A protein surface crowded with carboxylates poses a chemical problem: its charges are well solvated, so a binder has to compensate for the water it displaces while also covering whatever nonpolar area is exposed. The site considered here, on bacterial ribosome-recycling factor, was such a surface, mostly helical, with acidic side chains around a phenylalanine.

Target sequence: MLEDALKDLKENQAKAIEAFKKELSRVRTGRANLAVLEPVRVTYYGSKVPLNQVASLAVQDARLIVVKPWDRSLIPEIEKAVNMAEIGLTPQSDGEVVRLPVPALTEERRKELVKSTRKMAEDARVRLRNIRRESNEFIKELKDASEISEDDMKRGLDRVQKETDEAIKSVDAIQAAKEKEILEV

Starting minibinder, 66 residues: MLSREERRRERERRRLIKLQKVAQKLMKRFKRNAKEEGFPSAEDYPGYRFLKRVLERLFREYRAVQ

Predicted structure:
């Protein structure tokens, strides 16, 4: 029963960290990223298809996405589809490729996103601390019910603390990487 | 007057009841926390399903001691 509780702790910590990563992945950093094109649907022979089915997509540099259509006649439909998706990118065509410059974030917007990231990270830490508290309470009850010895309880509580510390370090690292990404010009 | 075996079974019953109460208490708290934190159901709250499995095991063990 103690080992099952420790397994459950690790699973809950992993889920909390993945939820945090997922929330952070939605924060736009002003860098070119092909994922922003996911909602773009291009009309091709009467059907709407994902952009990557009619074009080659590449990040050329930190603030430029290049769309090379397999058929240059699709350039007007691609430009229309990008505009209709309302993703904040203005397509620029030279007749062979469509360039999508990604605007840099303003200094004010960067500060707002850093503040939001800090809030998300603190919420993740609170959840990890709550998981720790709940696991500790159960382990103490196992000892009080004589399911485990005093020494087993002390080892279990120490393992919970060590696992929680590692999980918090993971949140700290993810937060720092995201904040650096936001603050880089 | 209880035999040694009957005293052992009674101690086991009391232990199982205490653990059932702990699991039920924690499940009630997790259900409340799930509602407050906006989870779709208690089943989605971390640790709830684990406690449910623990409680089910404890009920089976209690019946086996009868």
């Amino acid at each position: 029963m103690l080992e099952d509780a420790l397994k459950d702790l690790k699973e809950n910590q992993a889920k909390a960290i993945e939820a945090f990563k997922k929330e952070l992945s939605r924060v736009r950093t002003g860098r070119a990223n092909l994922a922003v094109l996911e909602p773009v649907r291009v009309t091709y022979y009467g059907s709407k298809v994902p952009l990557n089915q009619v074009a080659s997509l590449a990040v050329q540099d930190a603030r430029l996405i290049v769309v090379k259509p397999w058929d240059r006649s699709l350039i007007p439909e691609i430009e229309k589809a990008v505009n209709m998706a309302e993703i904040g990118l203005t397509p620029q065509s030279d007749g062979e490729v469509v360039r999508l410059p990604v605007p840099a974030l303003t200094e004010e917007r960067r500060k707002e996103l850093v503040k939001s990231t800090r809030k998300m990270a603190e919420d993740a830490r609170v959840r990890l601390r709550n998981i720790r508290r709940e696991s500790n309470e159960f382990i103490k009850e196992l000892k009080d019910a004589s399911e485990i010895s005093e020494d087993d309880m002390k080892r279990g509580l120490d393992r919970v603390q060590k696992e929680t510390d590692e999980a918090i370090k993971s949140v700290d690292a993810i937060q720092a990487a995201k904040e650096k990404e936001i603050l880089e010009v | 007057m209880l035999s040694r075996e009957e005293r052992r079974r009674e101690r086991e019953r009391r232990r199982l009841i205490k653990l059932q109460k702990v699991a039920q208490k924690l499940m009630k708290r997790f259900k409340r926390n799930a509602k407050e934190e906006g989870f779709p159901s208690a089943e989605d709250y971390p640790g709830y399903r684990f406690l449910k499995r623990v409680l089910e095991r404890l009920f089976r063990e209690y019946r086996a001691v009868q």

The binder's first helix ran along the target from Glu134 to Glu147. A loop led into the second helix, which met the target's N-terminal helix, and both binder helices touched target Phe138. All structures and changes in binding described here were computed, and none was checked by experiment. Each candidate was compared with the parent sequence, meaning the best design up to that point.

The Val22Tyr candidate was predicted to bind the target worse. Val22, in the first helix, had rested against target Glu141, whereas the tyrosine version could not be placed reliably on the target. The ring was perhaps too large for the space that valine filled, and valine stayed.

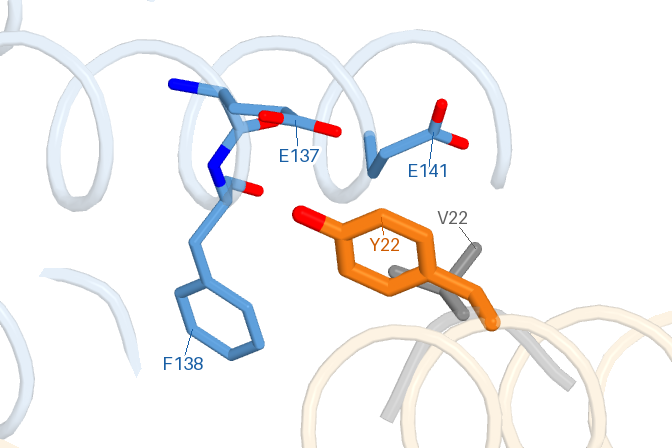
Val22Tyr overlaid on the parent's pose near target Glu137, Phe138 and Glu141, with the old side chain gray, the new one orange and target residues blue. Only one of the repeated predictions is pictured each time, with dashes for its possible hydrogen bonds; some don't hold up in repeat predictions, and the text doesn't count them.

By the next prediction, Arg32Glu+Arg57Glu would make binding much stronger. Arg32 in the first helix had no lasting target contact, Arg57 in the second only grazed target Met1 and Asp4, and neither glutamate found a steady partner. Elsewhere, binder Lys18 gained a hydrogen bond to the backbone of target Ala145, and binder Glu37 settled against target Asn130, though close to the like charge of Glu134. The edited residues' own contacts did not explain the gain, and neither edit could be credited alone. The pair entered the parent sequence.

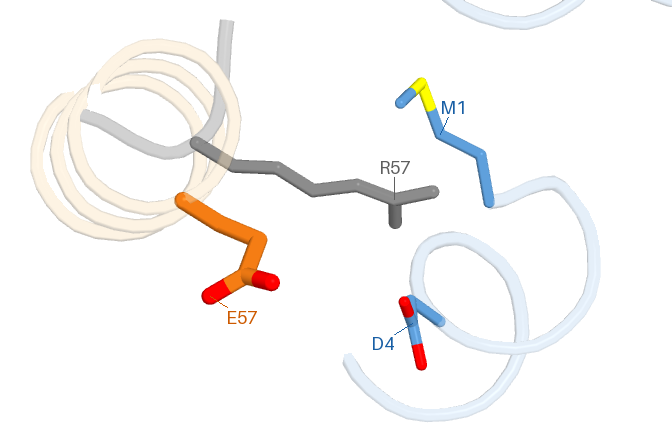
Arg57Glu beside target Met1 and Asp4.

With Arg15Lys+Arg53Lys, predicted binding went down sharply. Arg15 in the first helix had lain against target Glu147 in a salt bridge, while Arg53 in the second had paired with target Asp8. The candidate gave no dependable pose and was dropped. Since lysine preserved the charge, arginine's reach or its broad guanidinium group probably mattered at one or both positions.

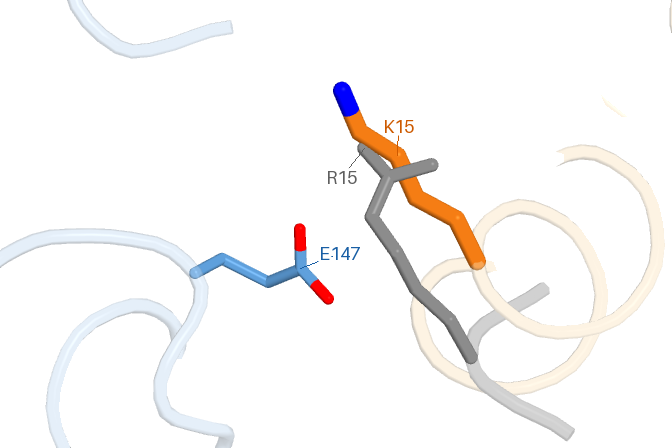
Arg15Lys beside target Glu147.

The computed change in binding for Lys18Val+Leu19Ile was a large decrease. In the first helix, Lys18 had touched target Ala145 and hydrogen-bonded to its backbone, and Leu19 had leaned on target Glu147. No trustworthy complex emerged after the edits. Valine cannot donate a side-chain hydrogen bond, and both replacements are beta-branched, a shape that helices tolerate less well, so either effect could have contributed.

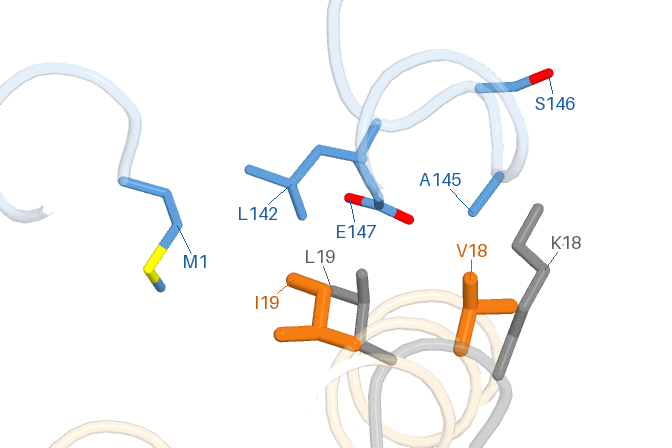
Lys18Val+Leu19Ile with target Met1, Leu142, Ala145, Ser146 and Glu147.

The modelled effect of Lys18Leu+Leu19Arg on binding was strongly negative. Arginine might have paired with target Glu147, but the contacts with Ala145 and Glu147 gave way to an uncertain placement. Both new residues suit helices, so helix propensity was an unlikely cause here. This pair and the previous one each removed the Lys18 amine, although neither isolated that loss. Lys18 and Leu19 were retained.

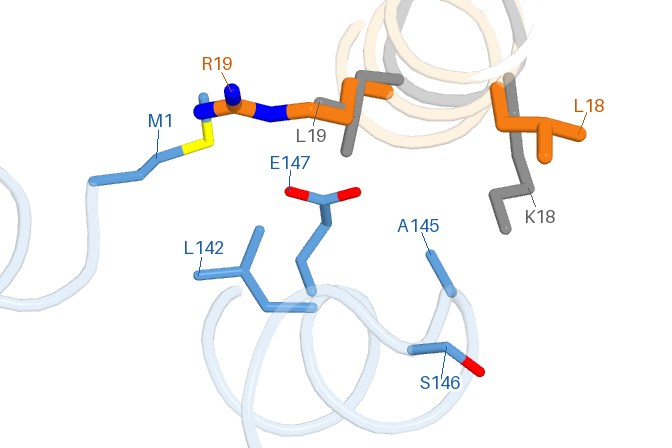
Lys18Leu+Leu19Arg overlaid on the parent's pose near target Met1, Leu142, Ala145, Ser146 and Glu147.

The Arg29Ala candidate was expected to bind less well. Arg29, in the first helix, had formed a salt bridge with target Glu137. Alanine made no stable contact and the binder sat differently, suggesting that the charge pair had helped to position the helix. The edit was set aside.

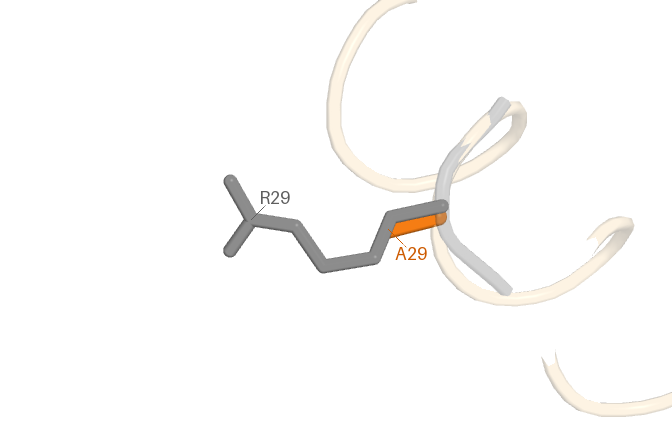
Arg29Ala, with the parent binder superimposed on the new pose.

According to the calculation, Phe50Ile would make binding much weaker. From the second helix, Phe50 had spanned target Asp4, Ala5, Asp8 and Phe138, joining two stretches of the target that are distant in sequence. With isoleucine there was no convincing bound arrangement. A smaller, branched side chain presumably could not replace the flat ring, which was kept.

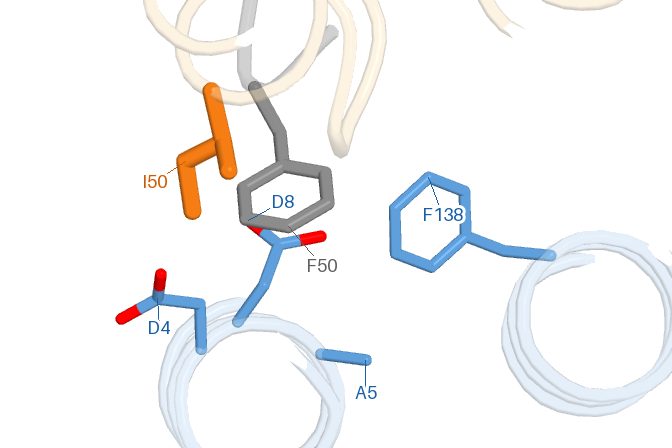
Phe50Ile among target Asp4, Ala5, Asp8 and Phe138.

For Phe50Leu+Leu51Phe, modelled binding fell steeply. In an altered pose, Leu50 still touched target Ala5, Asp8 and Phe138 but traded Asp4 for Ser135, and Phe51 lay against Phe138 as Leu51 had. Moving the ring one position along the helix apparently preserved contact without preserving fit. The parent sequence stood.

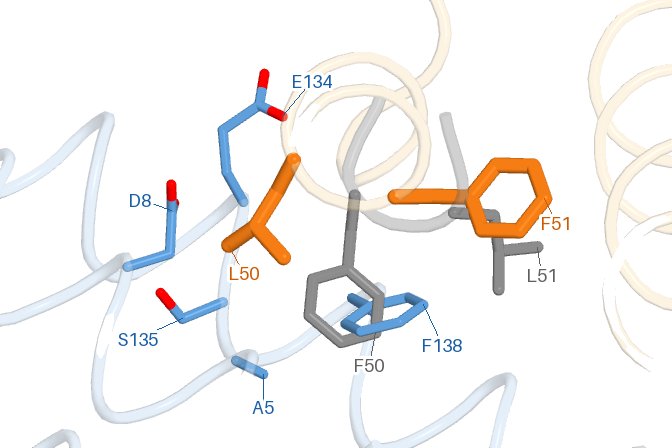
Phe50Leu+Leu51Phe near target Ala5, Asp8, Glu134, Ser135 and Phe138, with the parent binder superimposed on the new pose.

Leu26Lys brought a large decrease in predicted binding. Leu26, in the first helix, had covered target Phe138 and Glu141, and the lysine candidate found no well-defined position. Even with acids nearby, desolvating a charge against a nonpolar patch was probably too costly. Leucine remained.

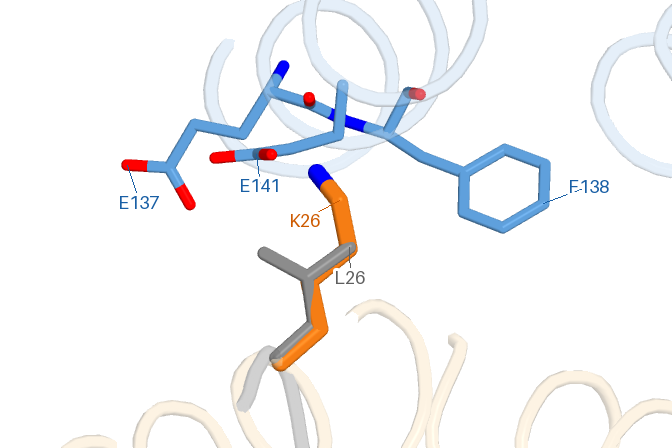
Leu26Lys overlaid on the parent's pose near target Glu137, Phe138 and Glu141.

The computed effect of Arg29Lys+Leu51Met on binding was positive. Lys29 kept the salt bridge with target Glu137 and also nestled against that residue, while Met51 took over leucine's contact with target Phe138. A closer fit of either side chain could have been responsible, and this comparison did not separate them. Both edits were carried forward.

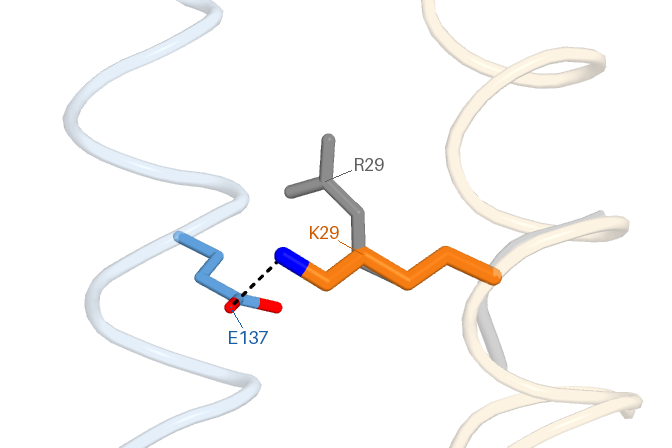
Arg29Lys beside target Glu137.

The Lys29Arg candidate was predicted to bind worse. Arginine retained the salt bridge with target Glu137 but lost the additional packing. Because Met51 stayed in place, this reversal isolated position 29 and favored keeping lysine, plausibly because its length better suited the distance to Glu137. It did not establish whether methionine had helped too.

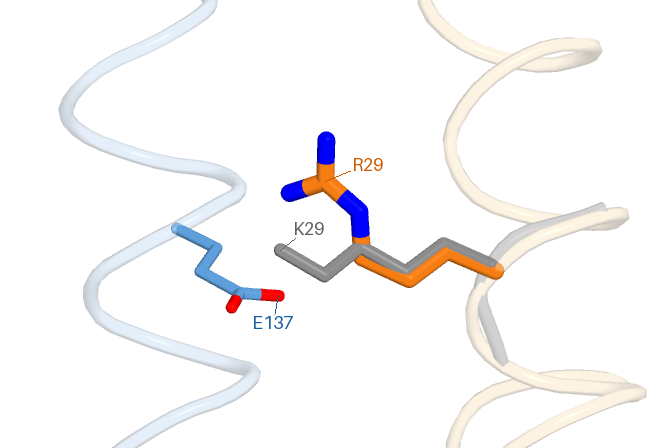
Lys29Arg beside target Glu137.

As modelled, Met51Gly would weaken binding greatly. Methionine had lain against target Phe138, and without it the binder could not be positioned with confidence. Glycine removed the nonpolar side chain and may also have loosened the second helix. The edit was rejected.

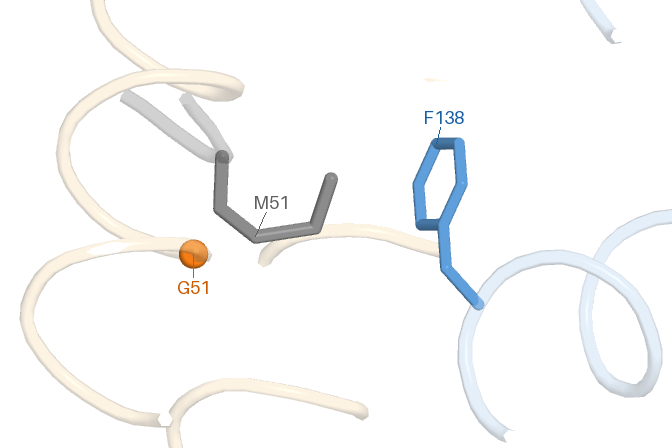
Met51Gly beside target Phe138.

With Gly47Ser, predicted binding went up. Gly47, near the start of the second helix, had only brushed target Glu134, whereas serine hydrogen-bonded to both Asn12 and Glu134 of the target. A small hydroxyl-bearing side chain seemed to fit between these polar groups and link them. Ser47 joined the parent sequence.

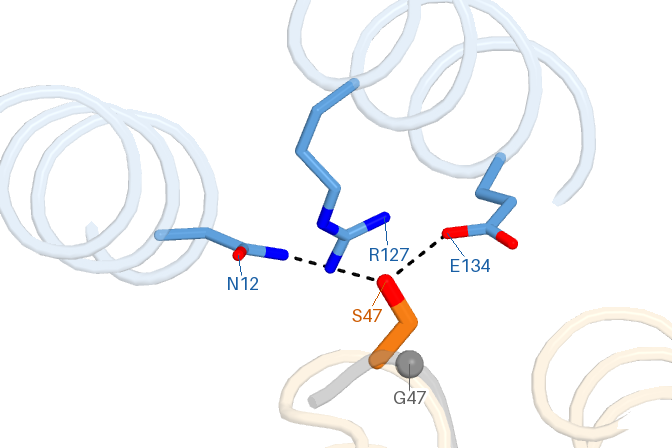
Gly47Ser with target Asn12, Arg127 and Glu134.

The expected change in binding for Glu37Gln+Ser47Asn was a large drop. Glu37, in the first helix, had formed a salt bridge with target Arg127 and a hydrogen bond with Asn130, but glutamine kept only the packing against Asn130. Asn47 preserved serine's hydrogen-bond partners and also pressed against target Glu134, while binder Tyr45 lost hold of Arg127. The missing charge, the added bulk or both may have disrupted this network, and neither edit was kept.

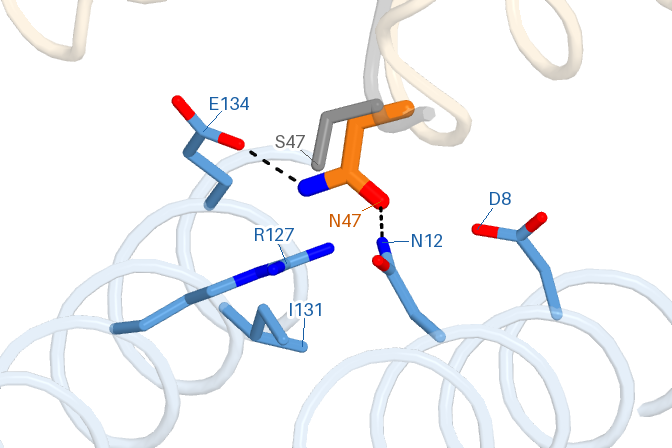
Ser47Asn with target Asp8, Asn12, Arg127, Ile131 and Glu134.

Tyr45Ser+Phe50Leu had a strongly negative effect on computed binding. From the loop, Tyr45 had both packed against and hydrogen-bonded to target Arg127 and Glu134, and serine held neither. Leu50 kept target Asp8 and Phe138 but lost Asp4 and Ala5, and binder Glu37 lost its salt bridge with Arg127. New contacts, from binder Leu19 to target Met1 and binder Ser47 to target Glu134, evidently did not compensate. The cost of each edit was unresolved, and both rings stayed.

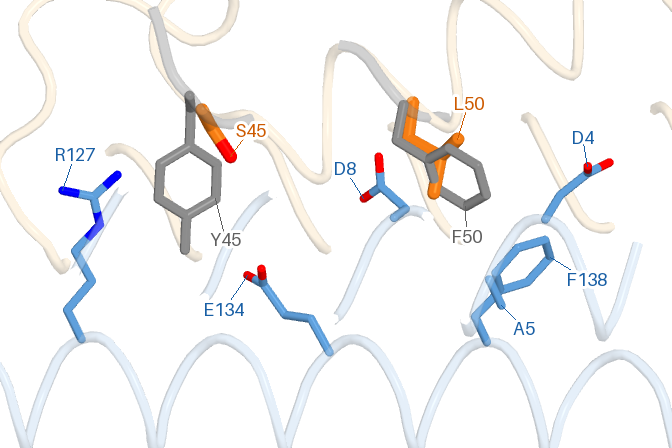
Tyr45Ser+Phe50Leu with target Asp4, Ala5, Asp8, Arg127, Glu134 and Phe138.

The Val22Asn candidate was modelled as binding less well. Asparagine kept valine's contact with target Glu141 and added a hydrogen bond to it. Binder Lys18 switched its hydrogen bond from the target backbone at Ala145 to that at Asp144, and binder Leu19 and Leu26 picked up target Ala145 and Glu137, respectively. These contacts did not explain the decline, although the new bond may not have repaid the desolvation of an amide. Valine was retained, having outranked two larger, more polar replacements.

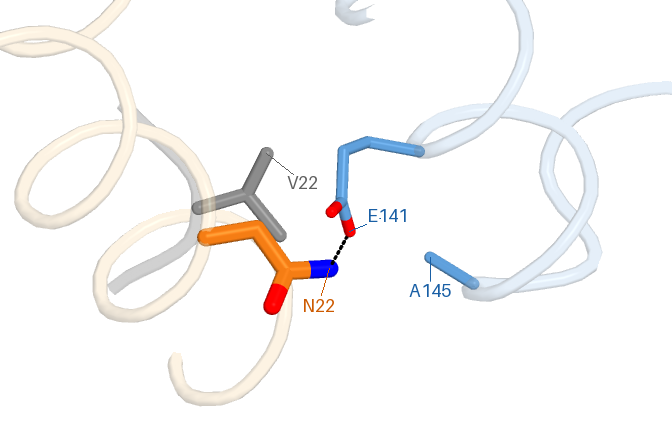
Val22Asn beside target Glu141 and Ala145.

The best design overall carried Arg29Lys+Arg32Glu+Gly47Ser+Leu51Met+Arg57Glu. It was predicted to bind far better than the start, with a confidently modelled interface.

Final sequence: MLSREERRRERERRRLIKLQKVAQKLMKKFKENAKEEGFPSAEDYPSYRFMKRVLEELFREYRAVQ

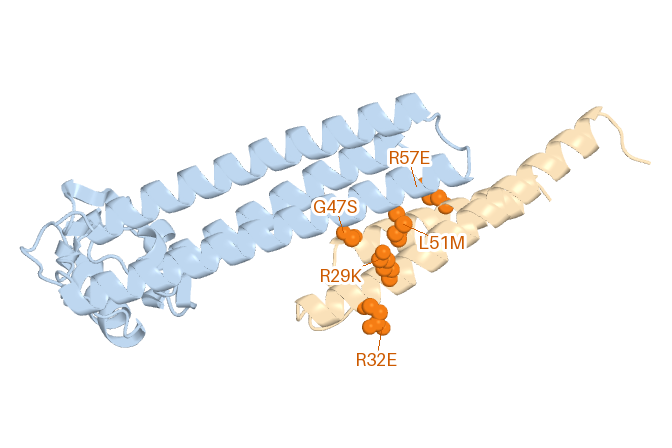
The whole final complex, with the target pale blue, the binder pale orange and side chains that differ from the start as orange spheres.

The predictions favored a nonpolar center of binder Leu26, Phe50 and Met51 around target Phe138, with an aromatic ring at position 50 and a compact valine at 22 against target Glu141. Around that center, they favored basic side chains matched to particular target acids: Arg15 with Glu147, Lys29 with Glu137 and Arg53 with Asp8, along with Lys18 reaching the target backbone. Binder Glu37, Tyr45 and a small, polar Ser47 supplied the network with target Asn12, Arg127, Asn130 and Glu134. Glutamates at binder positions 32 and 57 were preferred as a pair despite lacking steady contacts. The changes to avoid, on these predictions, were charge or glycine in the nonpolar center, loss of the ring at 50, larger polar residues at 22, and substitutions that kept a charge or shape but weakened the surrounding salt bridges and hydrogen bonds.